The starting design was a 72-residue helical minibinder, modelled lying across the strands of its target, a C1q domain-containing protein from Unionidae.

Target sequence: MTPTKDIKRTVTRKAAFTAMFSSTPVAIIPGHSLIFDRVDYNEGNAYDPNIGIFTCPVSGTYLFFTSVLSDISSGQVQTEIVVNGLGKVRTLAFQDANHAQGSTAATLHCNAGQRVWVQGAYGSKAYGLTFSSFTGTLLWSDDAATNSN

Starting design: SEEKKEALAYIEAFLNEMFAKFGFEEAREMTFEEFEKYLREFFKSKGVKDEKVFELALEILRKVLKAMFGLS

Co-folded model of the target and the binder:
């Protein structure tokens, strides 16, 4: 029995964003999200700048990247990319005389509806504006990759 | 596919090495050709000779750089 193929031809959904901060300094609270509130790019509108969370619109393989500049007053800063609260990769920005940049990329599978954000892990302040960013992009949806059904 | 999984692993490692080495602002000023050159050098340094995996990694890199730096 085929359910009649009301299977619409699955169209690869595009989802990509880059967000930064509108101000500086930016408070880092370990265990809490960094709210990248300035959105420069938000294809598919899956990133919510009010809460700093990207919601995966489709199940698929994604790449996320974050780059965080420490504020001079903070010393070392660490952040992590998390999926539904589970940390995946961590940055380290060590401030030795001024500002230091920490960056990391993660490729990961994300189910539709799962949430991804950058979470503070250590330190107190990041330098904001365009010097810290959070980027994500869908690489392949599961439907496009598997073509199952 | 196995080749896609391999390319993803290499791209993740490559991006982490690049941004540890060049810094974000310096990377922002690089051309795609410079990124491609470094990606090929990275593959060479890892002993990877599979050109299909390299081409997949390069396609991923284009998407990432577009999302990251706003290239259209």
């Amino acid at each position: 029995m085929t359910p009649t193929k009301d299977i619409k031809r699955t169209v690869t959904r595009k989802a990509a964003f880059t967000a930064m901060f509108s101000s500086t300094p930016v408070a880092i609270i370990p265990g809490h999200s960094l709210i990248f509130d300035r959105v420069d790019y938000n294809e598919g509108n899956a990133y919510d700048p009010n809460i700093g969370i990207f919601t995966c619109p489709v199940s698929g393989t994604y790449l996320f990247f974050t780059s965080v500049l420490s504020d001079i007053s903070s010393g070392q800063v660490q952040t992590e990319i998390v999926v539904n609260g589970l940390g995946k990769v961590r940055t380290l920005a060590f401030q030795d005389a001024n500002h230091a940049q920490g960056s990391t990329a993660a490729t990961l599978h994300c189910n539709a509806g799962q949430r991804v954000w950058v979470q503070g892990a250590y330190g107190s302040k990041a330098y904001g504006l365009t010097f810290s960013s959070f980027t994500g992009t869908l690489l392949w949806s599961d439907d496009a990759a598997t073509n199952s059904n | 596919s196995e080749e896609k999984k391999e390319a993803l692993a290499y791209i993740e490692a490559f991006l982490n090495e690049m941004f540890a080495k060049f810094g974000f602002e310096e990377a922002r000023e690089m051309t795609f050709e410079e990124f491609e050159k470094y990606l090929r050098e990275f593959f060479k340094s890892k002993g990877v000779k599979d050109e299909k995996v390299f081409e997949l990694a390069l396609e991923i890199l284009r998407k990432v750089l577009k999302a990251m730096f706003g290239l259209s």

On binder helix 1, K4 and L8 rested against target W140, L15 against target L63 and A105, and F19 against target F65, while E12 and N16 supplied hydrogen bonds. Binder F24 on helix 2 and M68 on helix 4 also met target F65. All structures and effects on binding here were computed, not measured.

Trial 1 made N16R+E25R+M68Q. N16 had hydrogen-bonded to the target A105 backbone, E25 had grazed target T130 and F131, and M68 had touched target F65. The variant was predicted to badly underperform the working design, at this point the starting sequence. It had no reliable pose, so blame could not be assigned, though glutamine may have been too polar beside an aromatic ring.

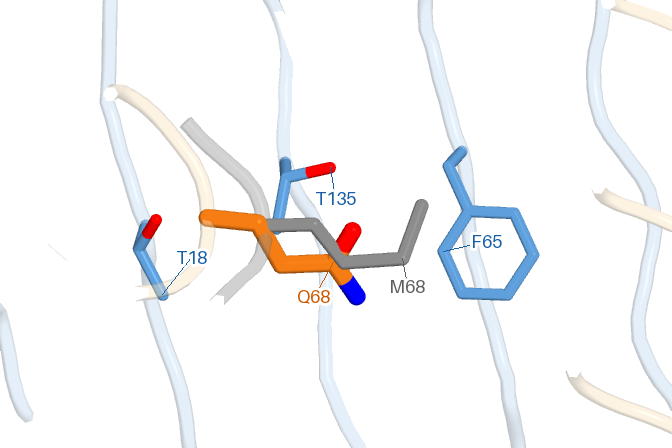
M68Q near target T18, F65 and T135, with the old side chain gray, the new one orange and target residues blue. Here and below, any dashes link polar atoms that lie close in one sampled model; only those that persist from model to model count as bonds in the text.

Trial 2 was L15E+K63L+M68L. L15 had contacted target L63 and A105, K63 target L139, and M68 target F65. With these mutations, predicted binding was sharply reduced. The binder could not be placed with confidence; a plausible culprit was the charge introduced at hydrophobic position 15.

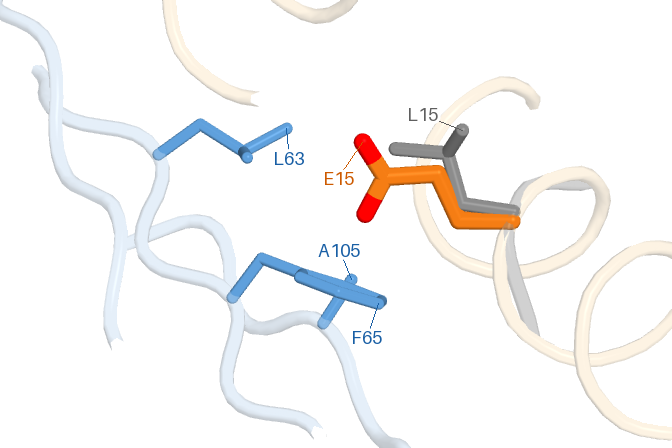
L15E laid onto the earlier pose, beside target L63, F65 and A105.

Trial 3, F24Y, added a hydroxyl to a ring that had leaned on target F65. The prediction suggested roughly unchanged binding. Y24 met target S133 instead, apparently an even trade, and was not kept.

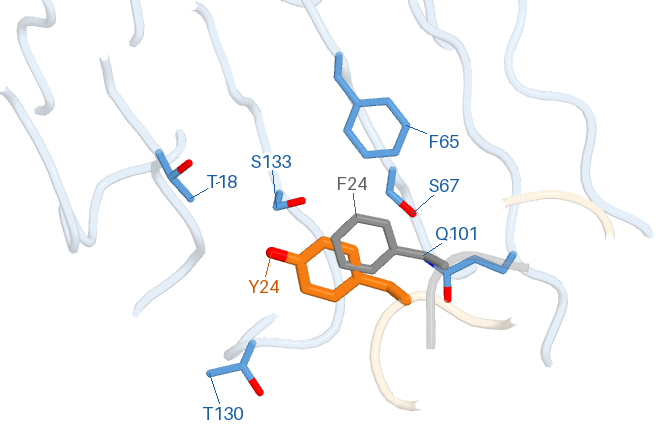
F24Y among target F65, S67, Q101 and S133.

Trial 4 combined L8K+N16D+F24L. L8 had sat against target T107 and W140, N16 had bonded to the target A105 backbone, and F24 had touched target F65. Relative to the working design, predicted affinity fell steeply. No trustworthy pose emerged, but lysine in a hydrophobic contact, or aspartate lacking asparagine's hydrogen-bond donor, could have been costly.

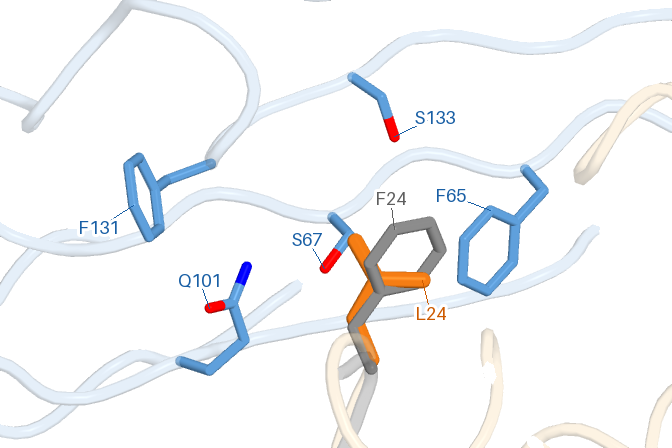
F24L laid onto the earlier pose, near target F65, S67, F131 and S133.

Trial 5 was E12Q+F24Y+A67S. E12 had hydrogen-bonded to target T107, F24 had met target F65, and A67 had touched target T137 while its backbone bonded to target T18. This binder was predicted to underperform the working design. Q12 still bonded to target T107, Y24 contacted target F65, S67 and Q101, and S67 added hydrogen bonds to target T135 and the G136 backbone. Those bonds may not have repaid the cost of stripping water from polar groups.

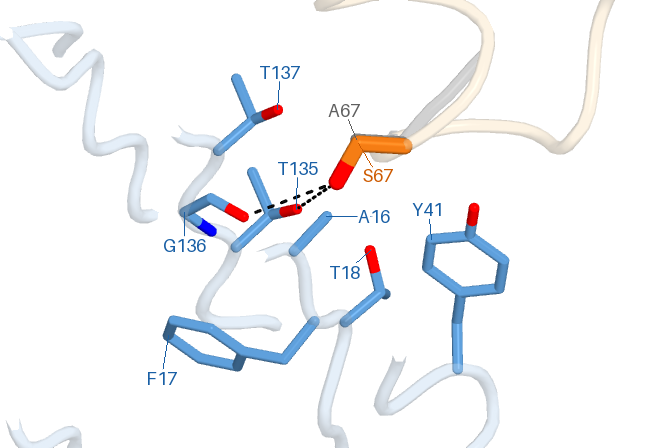
A67S beside target T18, T135, G136 and T137.

Trial 6 made F19Y+E25K+K63R. F19 had rested on target F65, E25 had brushed target T130 and F131, and K63 had touched target L139 and bonded to its backbone. Binding was expected to be much weaker. Y19 and R63 preserved the old contacts, K25 had no lasting partner, and binder K66 reached target Y41. These contacts did not explain so large a drop.

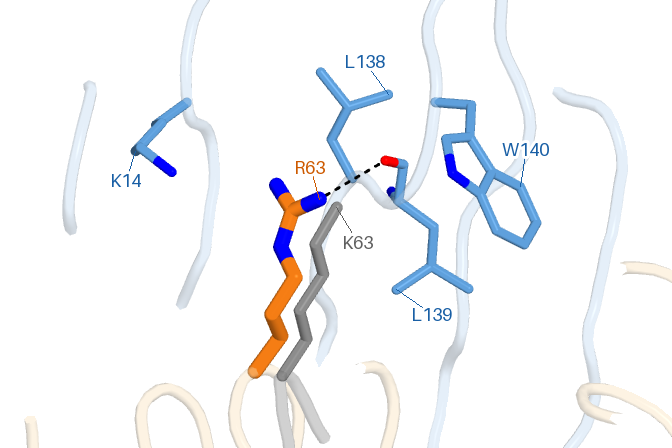
K63R near target K14, L138, L139 and W140.

Trial 7 was I11L+F19Y+K63E. I11 had only skimmed target L63, while F19 and K63 had engaged target F65 and L139 respectively. Modelling suggested far poorer binding. Y19 touched target F65 and S103, but L11 and E63 held nothing steadily, and binder L15 lost target L63. Both F19Y variants fared badly, hinting that the hydroxyl was unwelcome, though it was never tested alone.

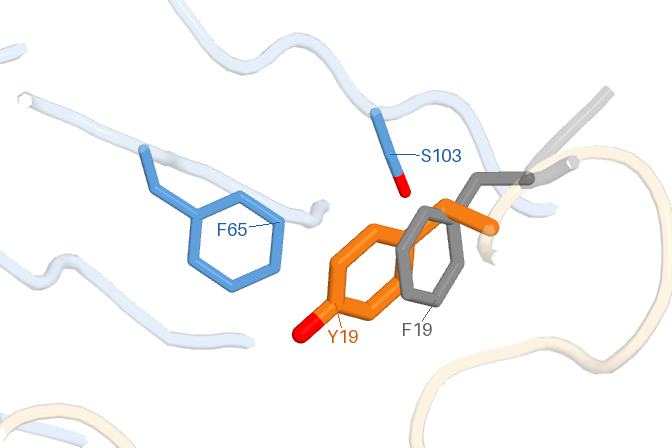
F19Y beside target F65 and S103.

Trial 8, E25Y, replaced the glutamate at the fringe of target loop residues T130 and F131. Predicted affinity stayed about level with the working design. Y25 settled against target F131, perhaps too peripheral a contact to matter, and the mutation was dropped.

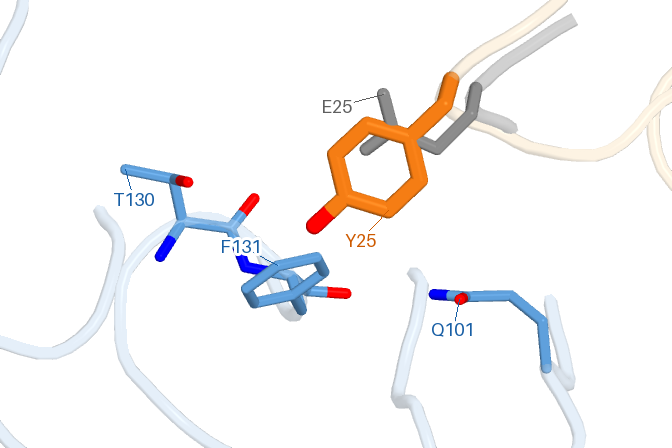
E25Y near target Q101, T130 and F131.

Trial 9 combined E12S+N16T+E25I. E12 had contacted target A106 and bonded to target T107, N16 had bonded to the target A105 backbone, and E25 had grazed that same loop. The variant fell short of the working design in the prediction. T16 kept the backbone bond and touched target T104, and I25 met target F131, but S12 hardly reached target A105 and T107. Serine was probably too short.

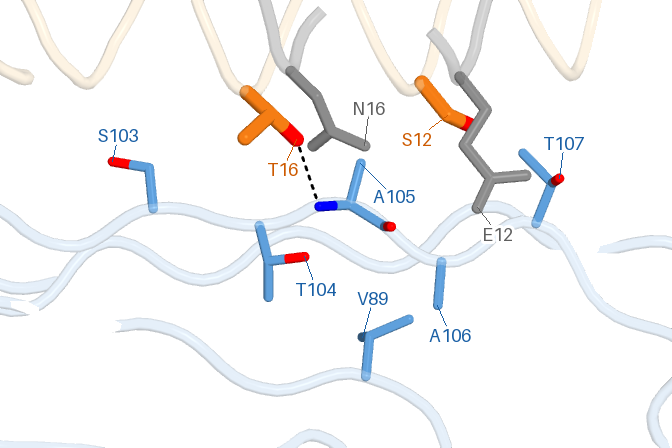
E12S+N16T along target S103 to T107.

Trial 10, A67I, enlarged the helix 4 alanine that had touched target T137 and made a backbone bond to target T18. With it applied, predicted binding was enhanced. I67 gave up that bond but nestled among target A16, F17, Y41, T135 and T137, while binder K63 shifted from target L139 to the L138 backbone. The branched hydrophobic side chain likely filled space that alanine left empty. A67I joined the working design.

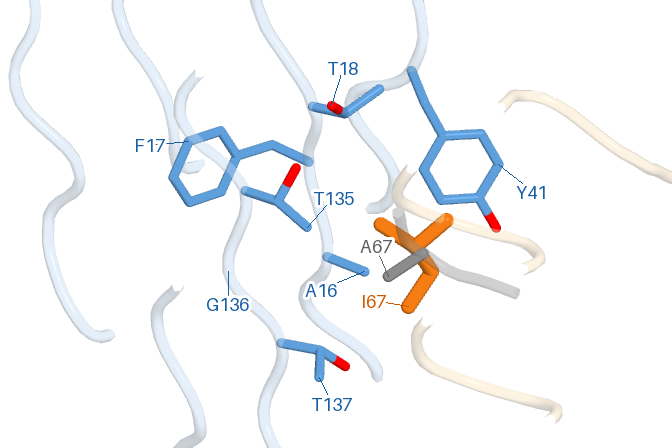
A67I among target A16, F17, Y41, T135 and T137.

Trial 11, E12A, removed a side chain that had touched target A106 and hydrogen-bonded to both the backbone and side chain of target T107. The calculation pointed to poorer binding. A12 only brushed target A105 and T107. As with serine, the lost reach and hydrogen bonds were the likely cost.

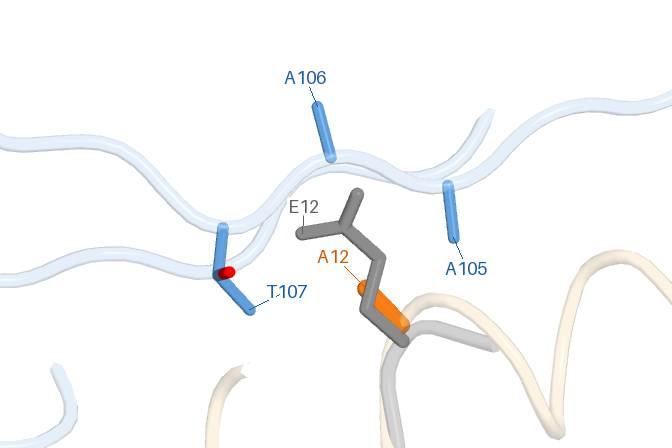
E12A beside target A105, A106 and T107.

Trial 12 was L15Y+R28H+I60M. L15 had contacted target L63 and A105, R28 had bonded to the target T130 backbone, and I60 had lain against target L139 and W140. The set greatly lowered predicted affinity from the working design's level. No dependable pose remained to inspect; tyrosine may have crowded position 15, or histidine may have lacked arginine's reach.

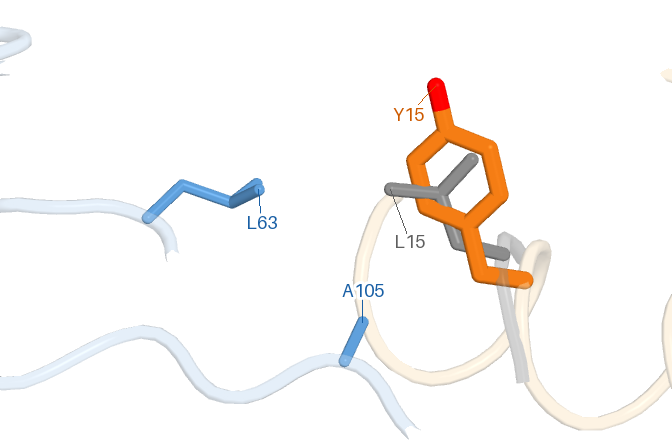
L15Y laid onto the earlier pose, beside target L63 and A105.

Trial 13, L8F, changed the leucine then seated against target T61, T107 and W140. This binder was predicted to perform far below the working design. F8 met target L139 and W140, but binder K4 lost target W140, N16 its bond to target T104, and I67 its contact with target F17. Such scattered losses suggested that the bulkier ring had shifted the whole binder.

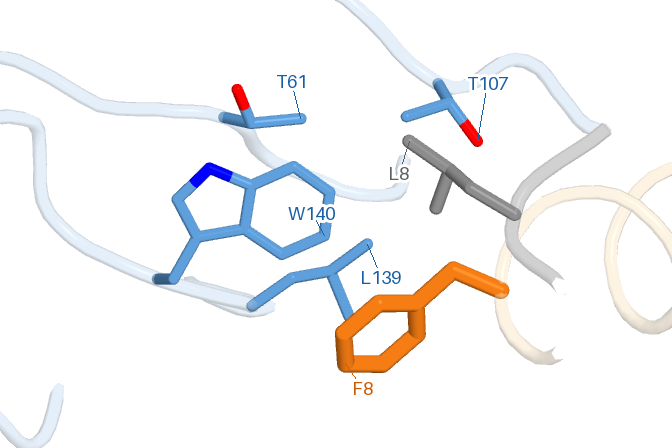
L8F among target T61, T107, L139 and W140.

Trial 14, R28W, replaced the helix 2 arginine that had bonded to the target T130 backbone. Modelled binding was greatly reduced. W28 lay against target M20 instead, and binder I67 lost target F17 while regaining the backbone bond to target T18. Hydrophobic bulk apparently could not substitute for a long, flexible donor tethering the loop.

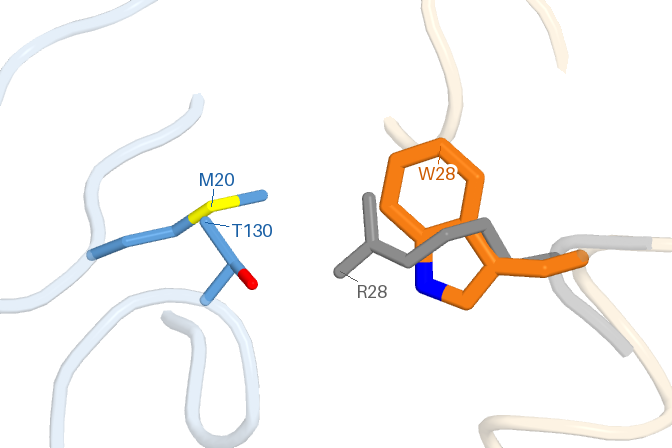
R28W near target M20 and T130.

Trial 15, L15S, altered the leucine facing target L63 and A105. The prediction indicated much poorer binding. S15 scarcely reached target A105, and binder N16 stopped packing against that residue. A small polar side chain probably left a gap in the hydrophobic middle of the interface.

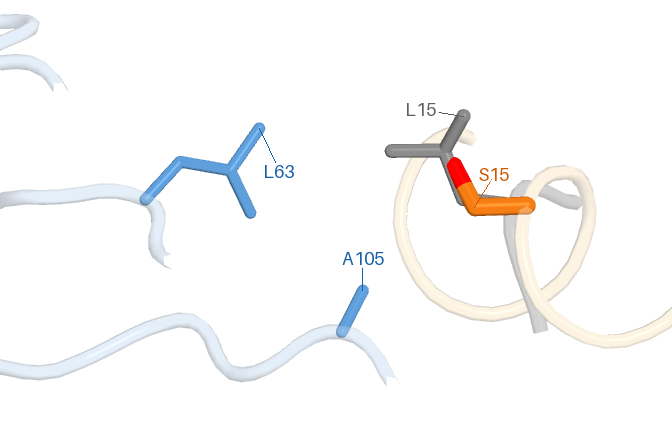
L15S beside target L63 and A105.

Trial 16 made N16V+A20N+K63L. N16 had bonded to target T104 and the A105 backbone, A20 had lacked a stable partner, and K63 had bonded to the target L138 backbone. Against the working design, the set raised predicted affinity. V16 lay on target S103 and T104, N20 bonded to the backbone and side chain of target S103, and binder L63 met target T137. Binder L15 also traded target A105 for F65, which binder F24 left. Moving the hydrogen bonding one helical turn along while adding nonpolar contact may have helped, but no mutation was isolated. All three were carried forward.

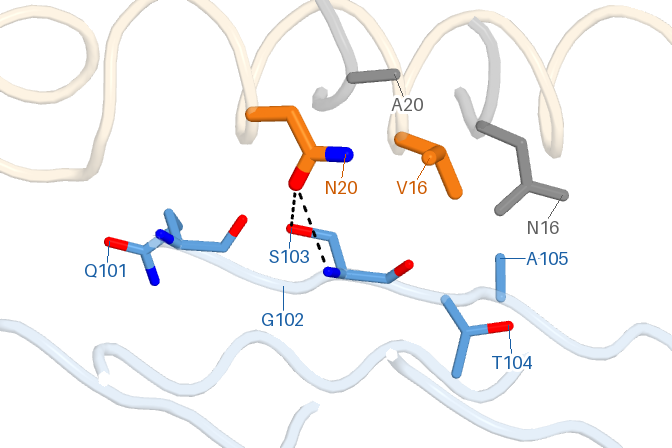
N16V+A20N along target Q101 to A105.

Trial 17 was L8A+E12A+F24Y. L8 had touched target T107 and W140, E12 had bonded to target T107, and F24 had sat against target S67, F131 and S133. The variant was predicted to underperform the working design. A8 lost target W140, A12 kept only target A105, Y24 moved to target M20 and T130, and binder L15 lost target L63. The truncations seemed the likelier cause, since E12A alone had hurt and F24Y alone had been neutral.

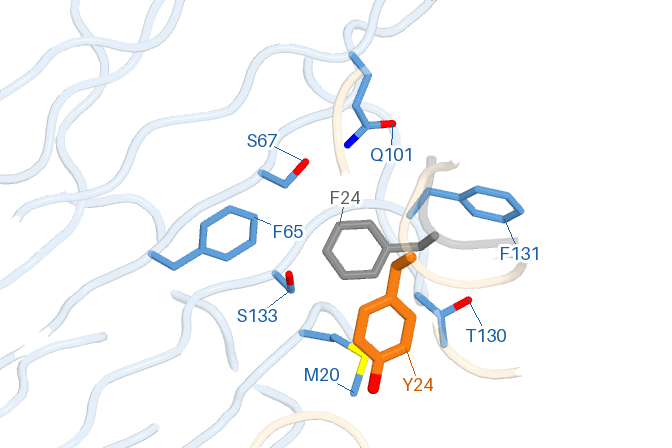
F24Y among target M20, S67, T130, F131 and S133.

The best design overall carried N16V+A20N+K63L+A67I. It had a confidently modelled interface and was predicted to bind far better than the start.

Final design: SEEKKEALAYIEAFLVEMFNKFGFEEAREMTFEEFEKYLREFFKSKGVKDEKVFELALEILRLVLKIMFGLS

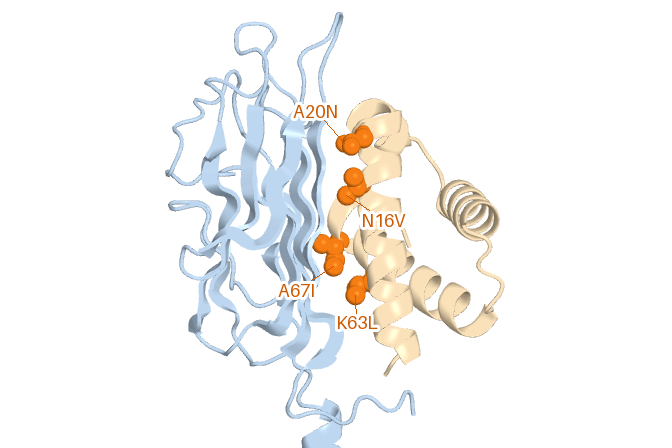
The whole final complex, with the target pale blue, the binder pale orange and side chains differing from the start as orange spheres.

The predictions favored well-fitted hydrophobic side chains across the target's strands: binder L8 at target W140, L15 and F19 around target F65, and isoleucine at 67 among target A16, F17 and Y41, the one gain traced to a single mutation. They also favored long polar side chains, with binder E12 bonding to target T107 and R28 to the target T130 backbone. Binder V16, N20 and L63 were favored as a set, while positions 24 and 25 accepted tyrosine without benefit. They argued against shortening binder residue 12, putting serine at 15, or placing aromatic rings at 8 or 28, and, less certainly because other mutations came along, against charges at 8 or 15 and tyrosine at 19.